# Tuning a minibinder against translation initiation factor IF-1

The binder covers a patch of translation initiation factor IF-1 formed by an N-terminal stretch rich in glutamate and by nearby loops and strands. Acidic side chains lie here beside small nonpolar surfaces, a histidine and a tyrosine.

Target sequence: MKLAKEEAIEVEGVILEALPNAMFRVELETGHVILAYVSGKMRMNFIKIVPGDRVKVELSPYDLTRGRIIYRMK

Starting minibinder, 82 residues: MTFKELARELGLDPEELLRKIRELPRTPRIRRLIRRIERRYERRAERARRRGASAREVAKIHVYGQYKATAKARELAEREAR

Backbone model:
């Protein structure tokens, strides 16, 4: 489902593991572990994500258990 | 909207809140207490959504729930450390 940018909660996290179908388990800085997928922009730019990477994630306020990875932090 | 912006709108210090979250011992009792409080606020957030609350208001309910859960969990941890 597509969410307007102003409606998403941005939060930082760390990649715990890669899962099938370009999904990742991410530990958020809030201590929660969620399931996240990579944004289309990152896939188009061939951004590789591995366990231990720090990322920025968009969460829907209506489903905090899933998110979209929008940025890999340095 | 960021987690930190939402915390500030609630009158909270986002850096202090995140520090307190990181410092919590994650014993089974602490985990159960956190989950119980978070579920309470998840129910509040769902009710607010049904009544037409904005995405920002729903998000604030969740952030406030994390704050309350963390505060209660820290009280328990301090009692057990004595």
């Amino acid at each position: 489902m597509k969410l307007a940018k102003e409606e998403a909660i941005e939060v930082e996290g760390v990649i715990l593991e890669a899962l099938p179908n370009a999904m990742f388990r991410v530990e958020l800085e809030t201590g929660h572990v969620i399931l996240a997928y990579v944004s289309g922009k990152m896939r188009m730019n061939f951004i590789k994500i591995v366990p231990g990477d720090r990322v920025k994630v968009e969460l829907s306020p209506y489903d905090l258990t899933r998110g979209r990875i929008i940025y890999r932090m340095k | 909207m960021t987690f930190k912006e939402l915390a500030r709108e609630l009158g909270l210090d986002p850096e202090e809140l995140l520090r307190k979250i990181r410092e919590l011992p994650r014993t089974p009792r602490i985990r159960r207490l956190i989950r119980r409080i978070e579920r309470r606020y998840e129910r509040r957030a769902e009710r607010a959504r049904r009544r037409g609350a904005s995405a920002r208001e729903v998000a604030k309910i969740h952030v406030y729930g994390q704050y309350k859960a963390t505060a209660k969990a820290r009280e328990l941890a301090e009692r057990e450390a004595r």

Every structure and every effect on binding described here is computed, not measured.

At the start, binder M1 and F3 form backbone hydrogen bonds with the target's A8 to E10 segment. Binder helices 1 and 2 lie against target I9, E29 and T30, helix 3 reaches target H32 and Y62, and helix 4 spans the patch from T30 to the target loop carrying P61, Y62 and L64. Each candidate is built on the best design so far, the incumbent, and compared with it.

## 1. I21L

The binder mutation I21L brings a large predicted loss. In helix 2, both isoleucine and leucine rest on target T30, but with leucine, binder Q66 loses its own contact with T30. Moving the side chain's branch point may disturb the packing around this threonine, even though size and hydrophobicity are preserved.

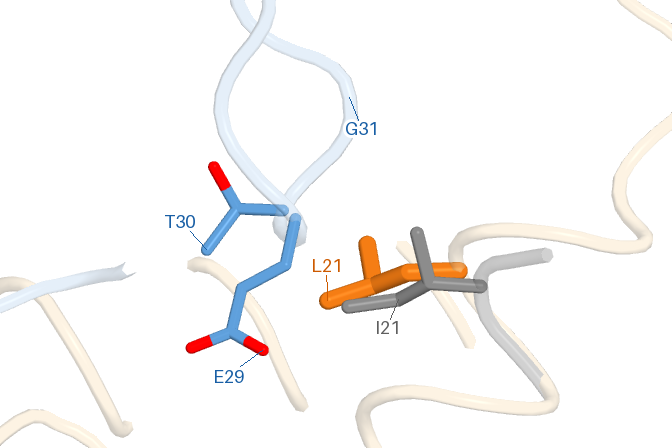
I21L near target E29, T30 and G31, with the old side chain in gray, the new one in orange and target residues in blue. Throughout, dashed lines are the polar contacts of just the one model drawn; the text counts only contacts that most of the models share.

## 2. L18Y

With L18Y, the candidate comes out far behind in the prediction. The leucine, in helix 2, lies against target E29, whereas the tyrosine variant cannot be placed reliably on the target. A long aromatic side chain may not fit here, though there is no trustworthy structure to confirm it.

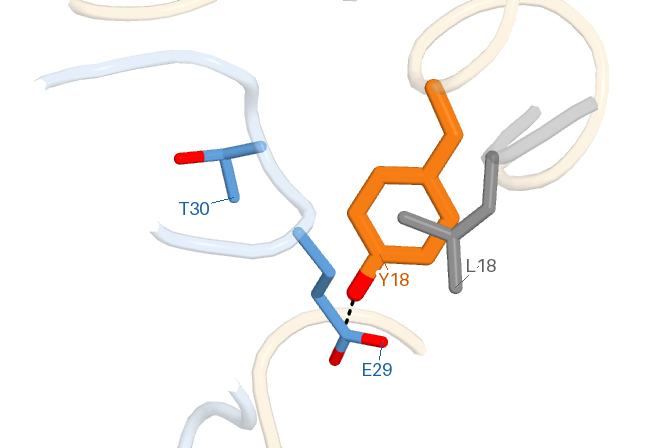
L18Y beside target E29 and T30.

## 3. L6M

L6M is predicted to impair binding severely. The helix 1 leucine makes a hydrophobic contact with target I9, and with methionine the binding mode becomes uncertain. Methionine is also nonpolar, but its flexible, unbranched chain may cover I9 less snugly.

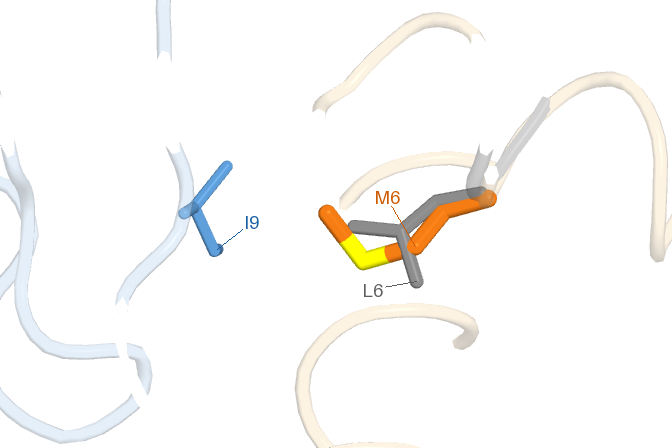
L6M and target I9, with the variant laid onto the earlier design's pose.

## 4. T2N

Predicted binding is sharply reduced by T2N. The threonine, in the binder's N-terminal loop, only grazes target E10, yet the variant has no dependable docked structure. So light a contact does not explain the loss. One possibility is that β-branched threonine favors the extended backbone that lets its neighbors M1 and F3 pair with the target.

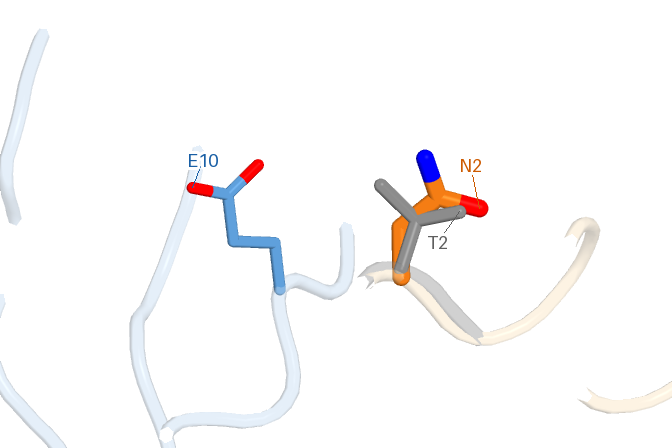
T2N next to target E10.

## 5. A59V

The A59V candidate is a much poorer predicted binder. Alanine in helix 4 sits against target I9, and with valine no convincing arrangement of the complex emerges. The helix probably approaches too closely here to accept a larger side chain.

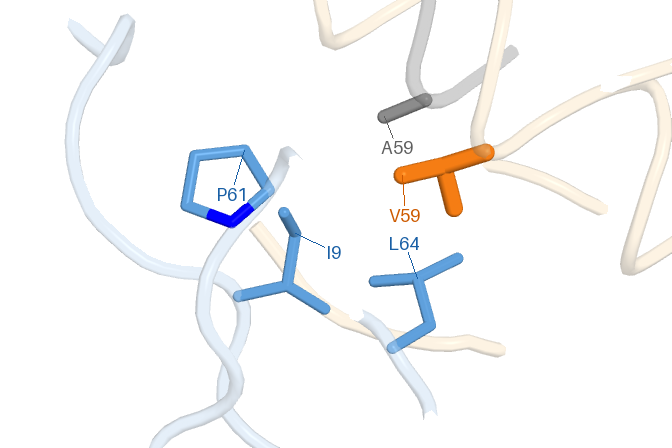
A59V with target I9, P61 and L64.

## 6. E38H

E38H produces a large predicted loss. The glutamate, in helix 3, hydrogen-bonds to target H32, while the histidine variant's position on the target is unresolved. A carboxylate is a good acceptor for a histidine's ring NH, and a mostly neutral ring may fail to reproduce that geometry and charge.

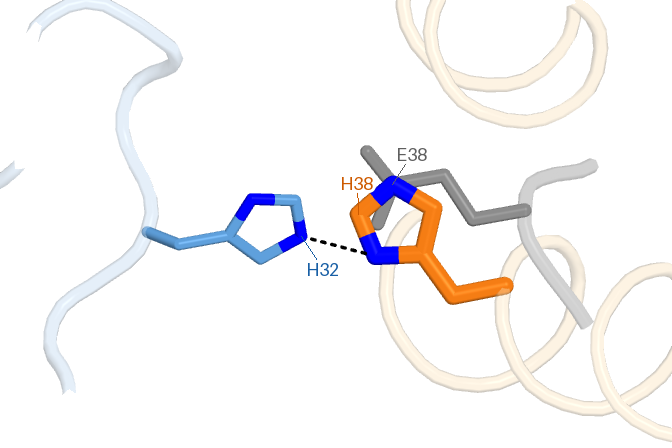
E38H and target H32.

## 7. A55S

A55S falls far behind in the prediction, so the starting design remains the incumbent. This helix 4 alanine nestles against target E7 and Y62, and its backbone hydrogen-bonds to Y62. The serine variant yields no reliable complex. Burying a hydroxyl without a partner could be the cost.

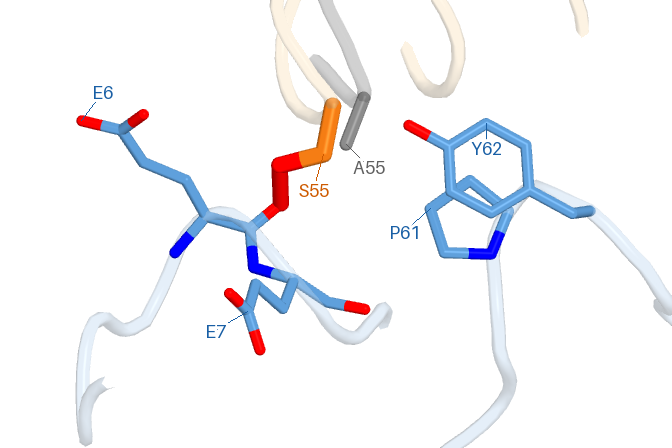
A55S among target E6, E7, P61 and Y62.

## 8. K4R

K4R gives a predicted gain and becomes the incumbent. The lysine in helix 1 has no lasting contact with the target, but arginine forms salt bridges with target E12 and E29. Since the charge is the same, the benefit likely comes from the longer reach and broad guanidinium group, which suit a pair of carboxylates.

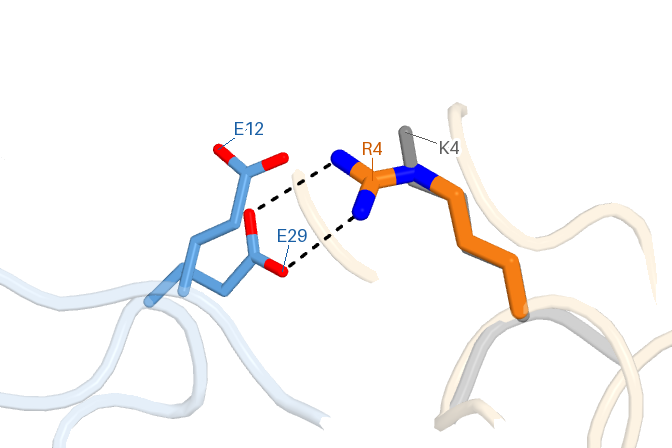
K4R with target E12 and E29.

## 9. A55F

Predicted binding is greatly reduced with A55F. In the incumbent, the alanine touches target E7. Phenylalanine spreads across target E6, E7, A8, P61 and Y62, while binder M1 loses contact with target I9. The ring may be crowding the binder's N-terminus out of position. Taken with A55S, this suggests a site for something both small and nonpolar, and it shows that added contacts need not help.

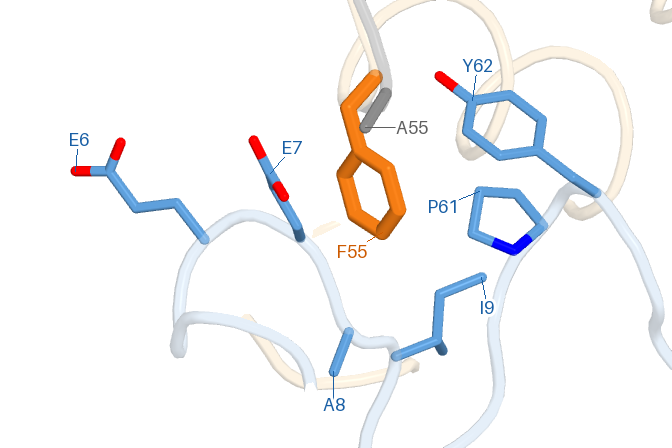
A55F amid target E6, E7, A8, I9, P61 and Y62.

## 10. E42A

The E42A candidate comes out ahead in the prediction, and the mutation is carried forward with K4R. Neither glutamate nor alanine at this helix 3 position holds a contact with the target, so contacts do not account for the gain. Removing a negative charge may ease repulsion from the acidic patch, or alanine may steady the helix.

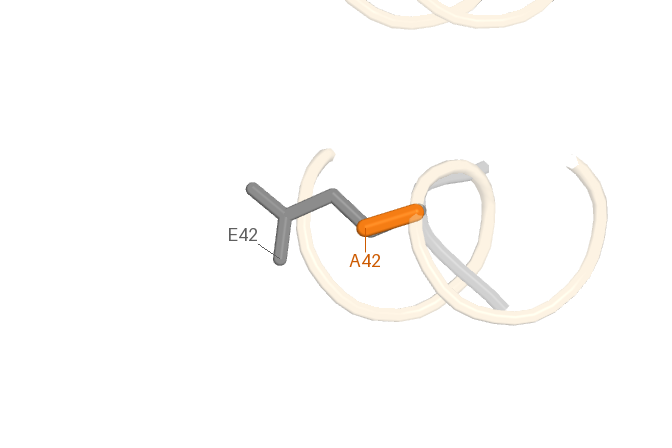
E42A, with no target residue close enough to be drawn.

## 11. A59Y

A59Y makes a far poorer predicted binder. Tyrosine keeps alanine's contact with target I9, extends to target S60, P61 and L64, and hydrogen-bonds to the backbone of target L59 and S60. Meanwhile, binder V58 parts from target Y62. As with valine, the likely problem is bulk that keeps helix 4 from seating properly, which the new hydrogen bonds do not appear to offset.

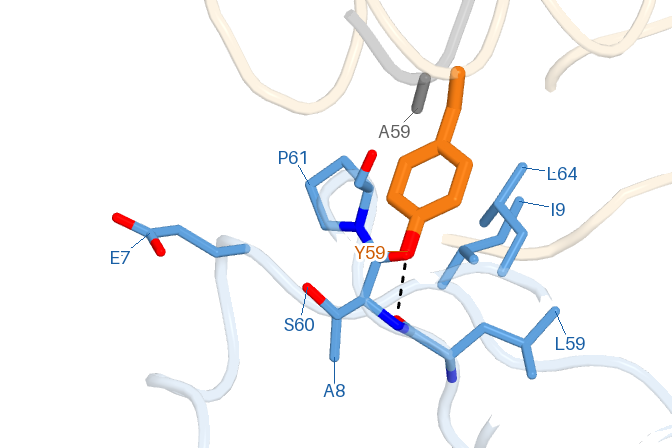
A59Y with target E7 to I9, L59 to P61, and L64.

## 12. I21L

I21L, now in a design carrying K4R and E42A, is predicted to impair binding, though less severely than before. Leucine again takes over isoleucine's contact with target T30, and binder E38 gains packing against target H32. These contacts offer no clear cause, but a loss in both backgrounds suggests that isoleucine's shape matters.

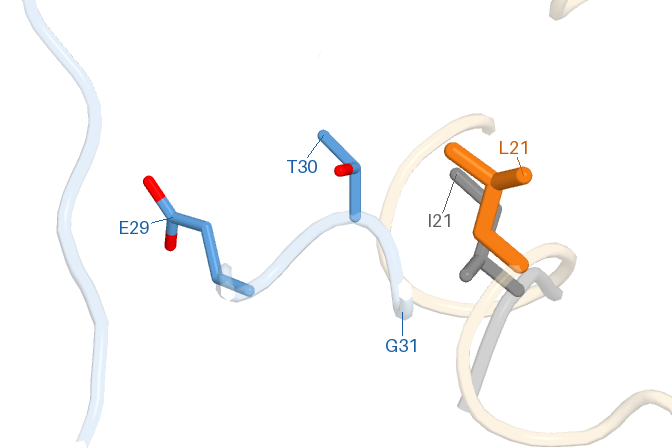
I21L in the later background, near target E29, T30 and G31.

## 13. R4I

A large predicted loss follows from R4I. In the incumbent, the arginine forms a salt bridge with target E29, whereas isoleucine makes no persistent contact. Both lysine and isoleucine fare worse than arginine and neither engages the target, which supports the salt bridge as the source of arginine's advantage.

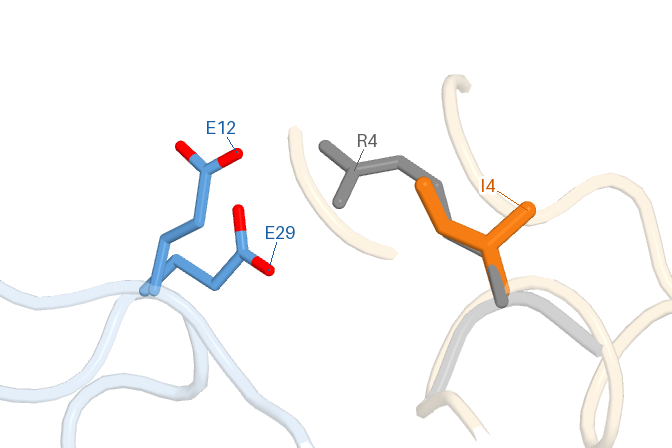
R4I with target E12 and E29.

## 14. Q66L

Predicted binding is improved by Q66L, which joins K4R and E42A in the incumbent. Before the mutation, this helix 4 glutamine leans on target H32, and afterward the leucine lies against target T30. A nonpolar side chain plausibly suits the threonine's methyl group and extends the hydrophobic cover that binder F3 and I21 provide.

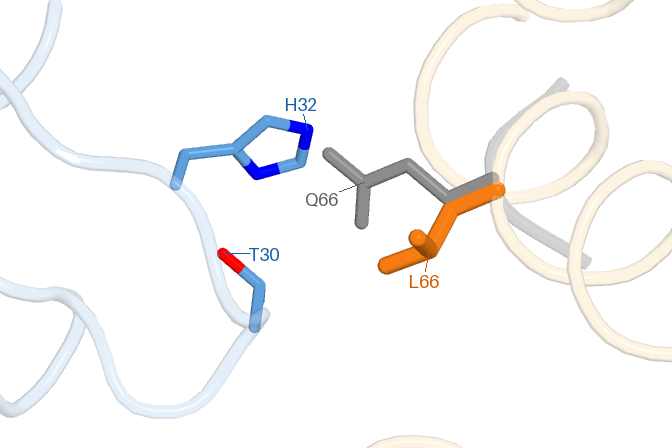
Q66L beside target T30 and H32.

## 15. K68R

K68R leaves predicted binding essentially unchanged, and the incumbent stays. Neither side chain at this helix 4 position engages the target consistently. The same exchange helps at binder position 4, presumably because arginine there has carboxylates within reach.

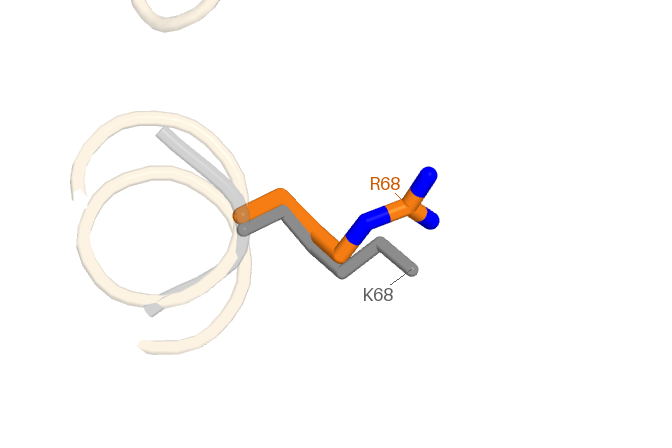
K68R, with no target residue near enough to show.

## 16. R51E

The R51E candidate is about level with the incumbent in the prediction and is not kept. This helix 3 position has no stable target contact before or after. That a full charge reversal matters so little cautions against reading the E42A gain as a simple effect of net charge.

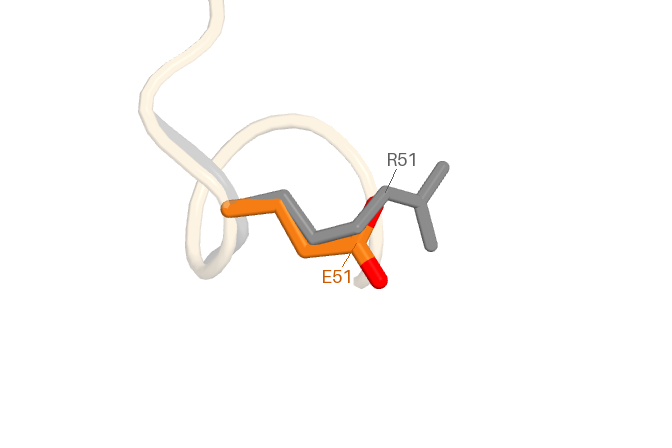
R51E, with no target residue in drawing range.

## 17. I61T

I61T brings no appreciable predicted gain or loss, so the incumbent stands. Isoleucine and threonine alike make no sustained contact with the target. Although it neighbors binder H62, an interface residue in helix 4, this position appears to tolerate a smaller, more polar side chain.

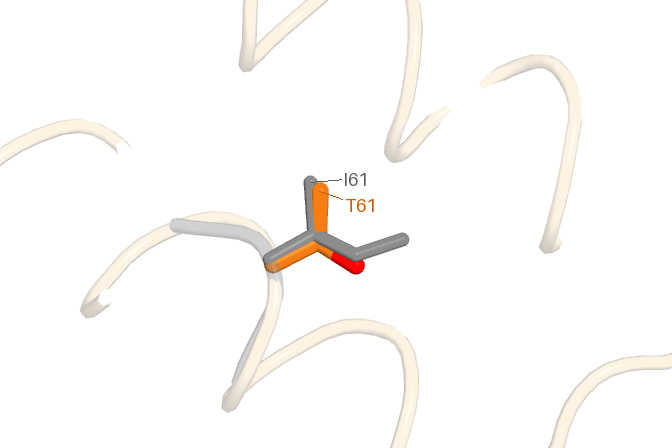
I61T, with no target residue close enough to appear.

## The final design and what the target wants

The best design is candidate 14, which carries K4R, E42A and Q66L. It is a far better predicted binder than the starting design, and its interface is modelled with confidence.

Final sequence: MTFRELARELGLDPEELLRKIRELPRTPRIRRLIRRIERRYARRAERARRRGASAREVAKIHVYGLYKATAKARELAEREAR

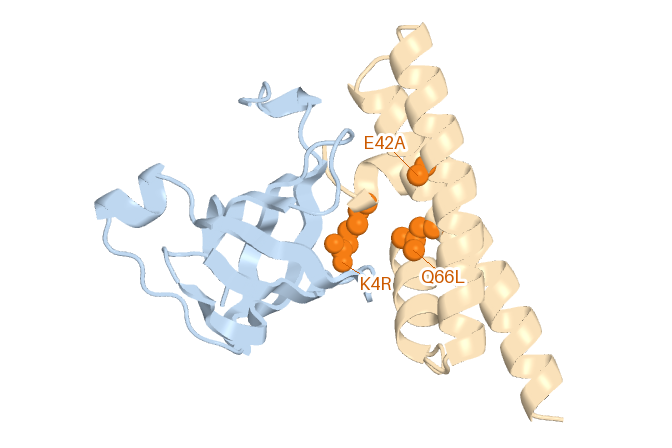
The final complex, with the target in pale blue, the binder in pale orange and the side chains changed by K4R, E42A and Q66L as orange spheres.

The predictions favor a binder whose M1 and F3 pair through their backbone with the target's A8 to E10 segment, with threonine preferred to asparagine between them. Around this anchor, they favor closely fitted nonpolar side chains: binder L6 and A59 on target I9, binder F3, L18, I21 and L66 around target T30, and binder A55 against target E7. Binder R49, V58 and H62 hold the target loop from P61 to L64, although no candidate tests them.

Among polar contacts, the predictions favor arginine at binder position 4, facing target E12 and E29, and glutamate at binder position 38, hydrogen-bonded to target H32. Alanine is preferred to glutamate at binder position 42 for reasons that remain unclear, while the mutations tried at 51, 61 and 68 make little difference.

The changes to avoid, on these predictions, are added bulk at binder positions 55 and 59, a hydroxyl at 55 and tyrosine at 18. Even swaps as mild as L6M and I21L are disfavored, so this surface appears to demand a particular side-chain shape as well as hydrophobicity.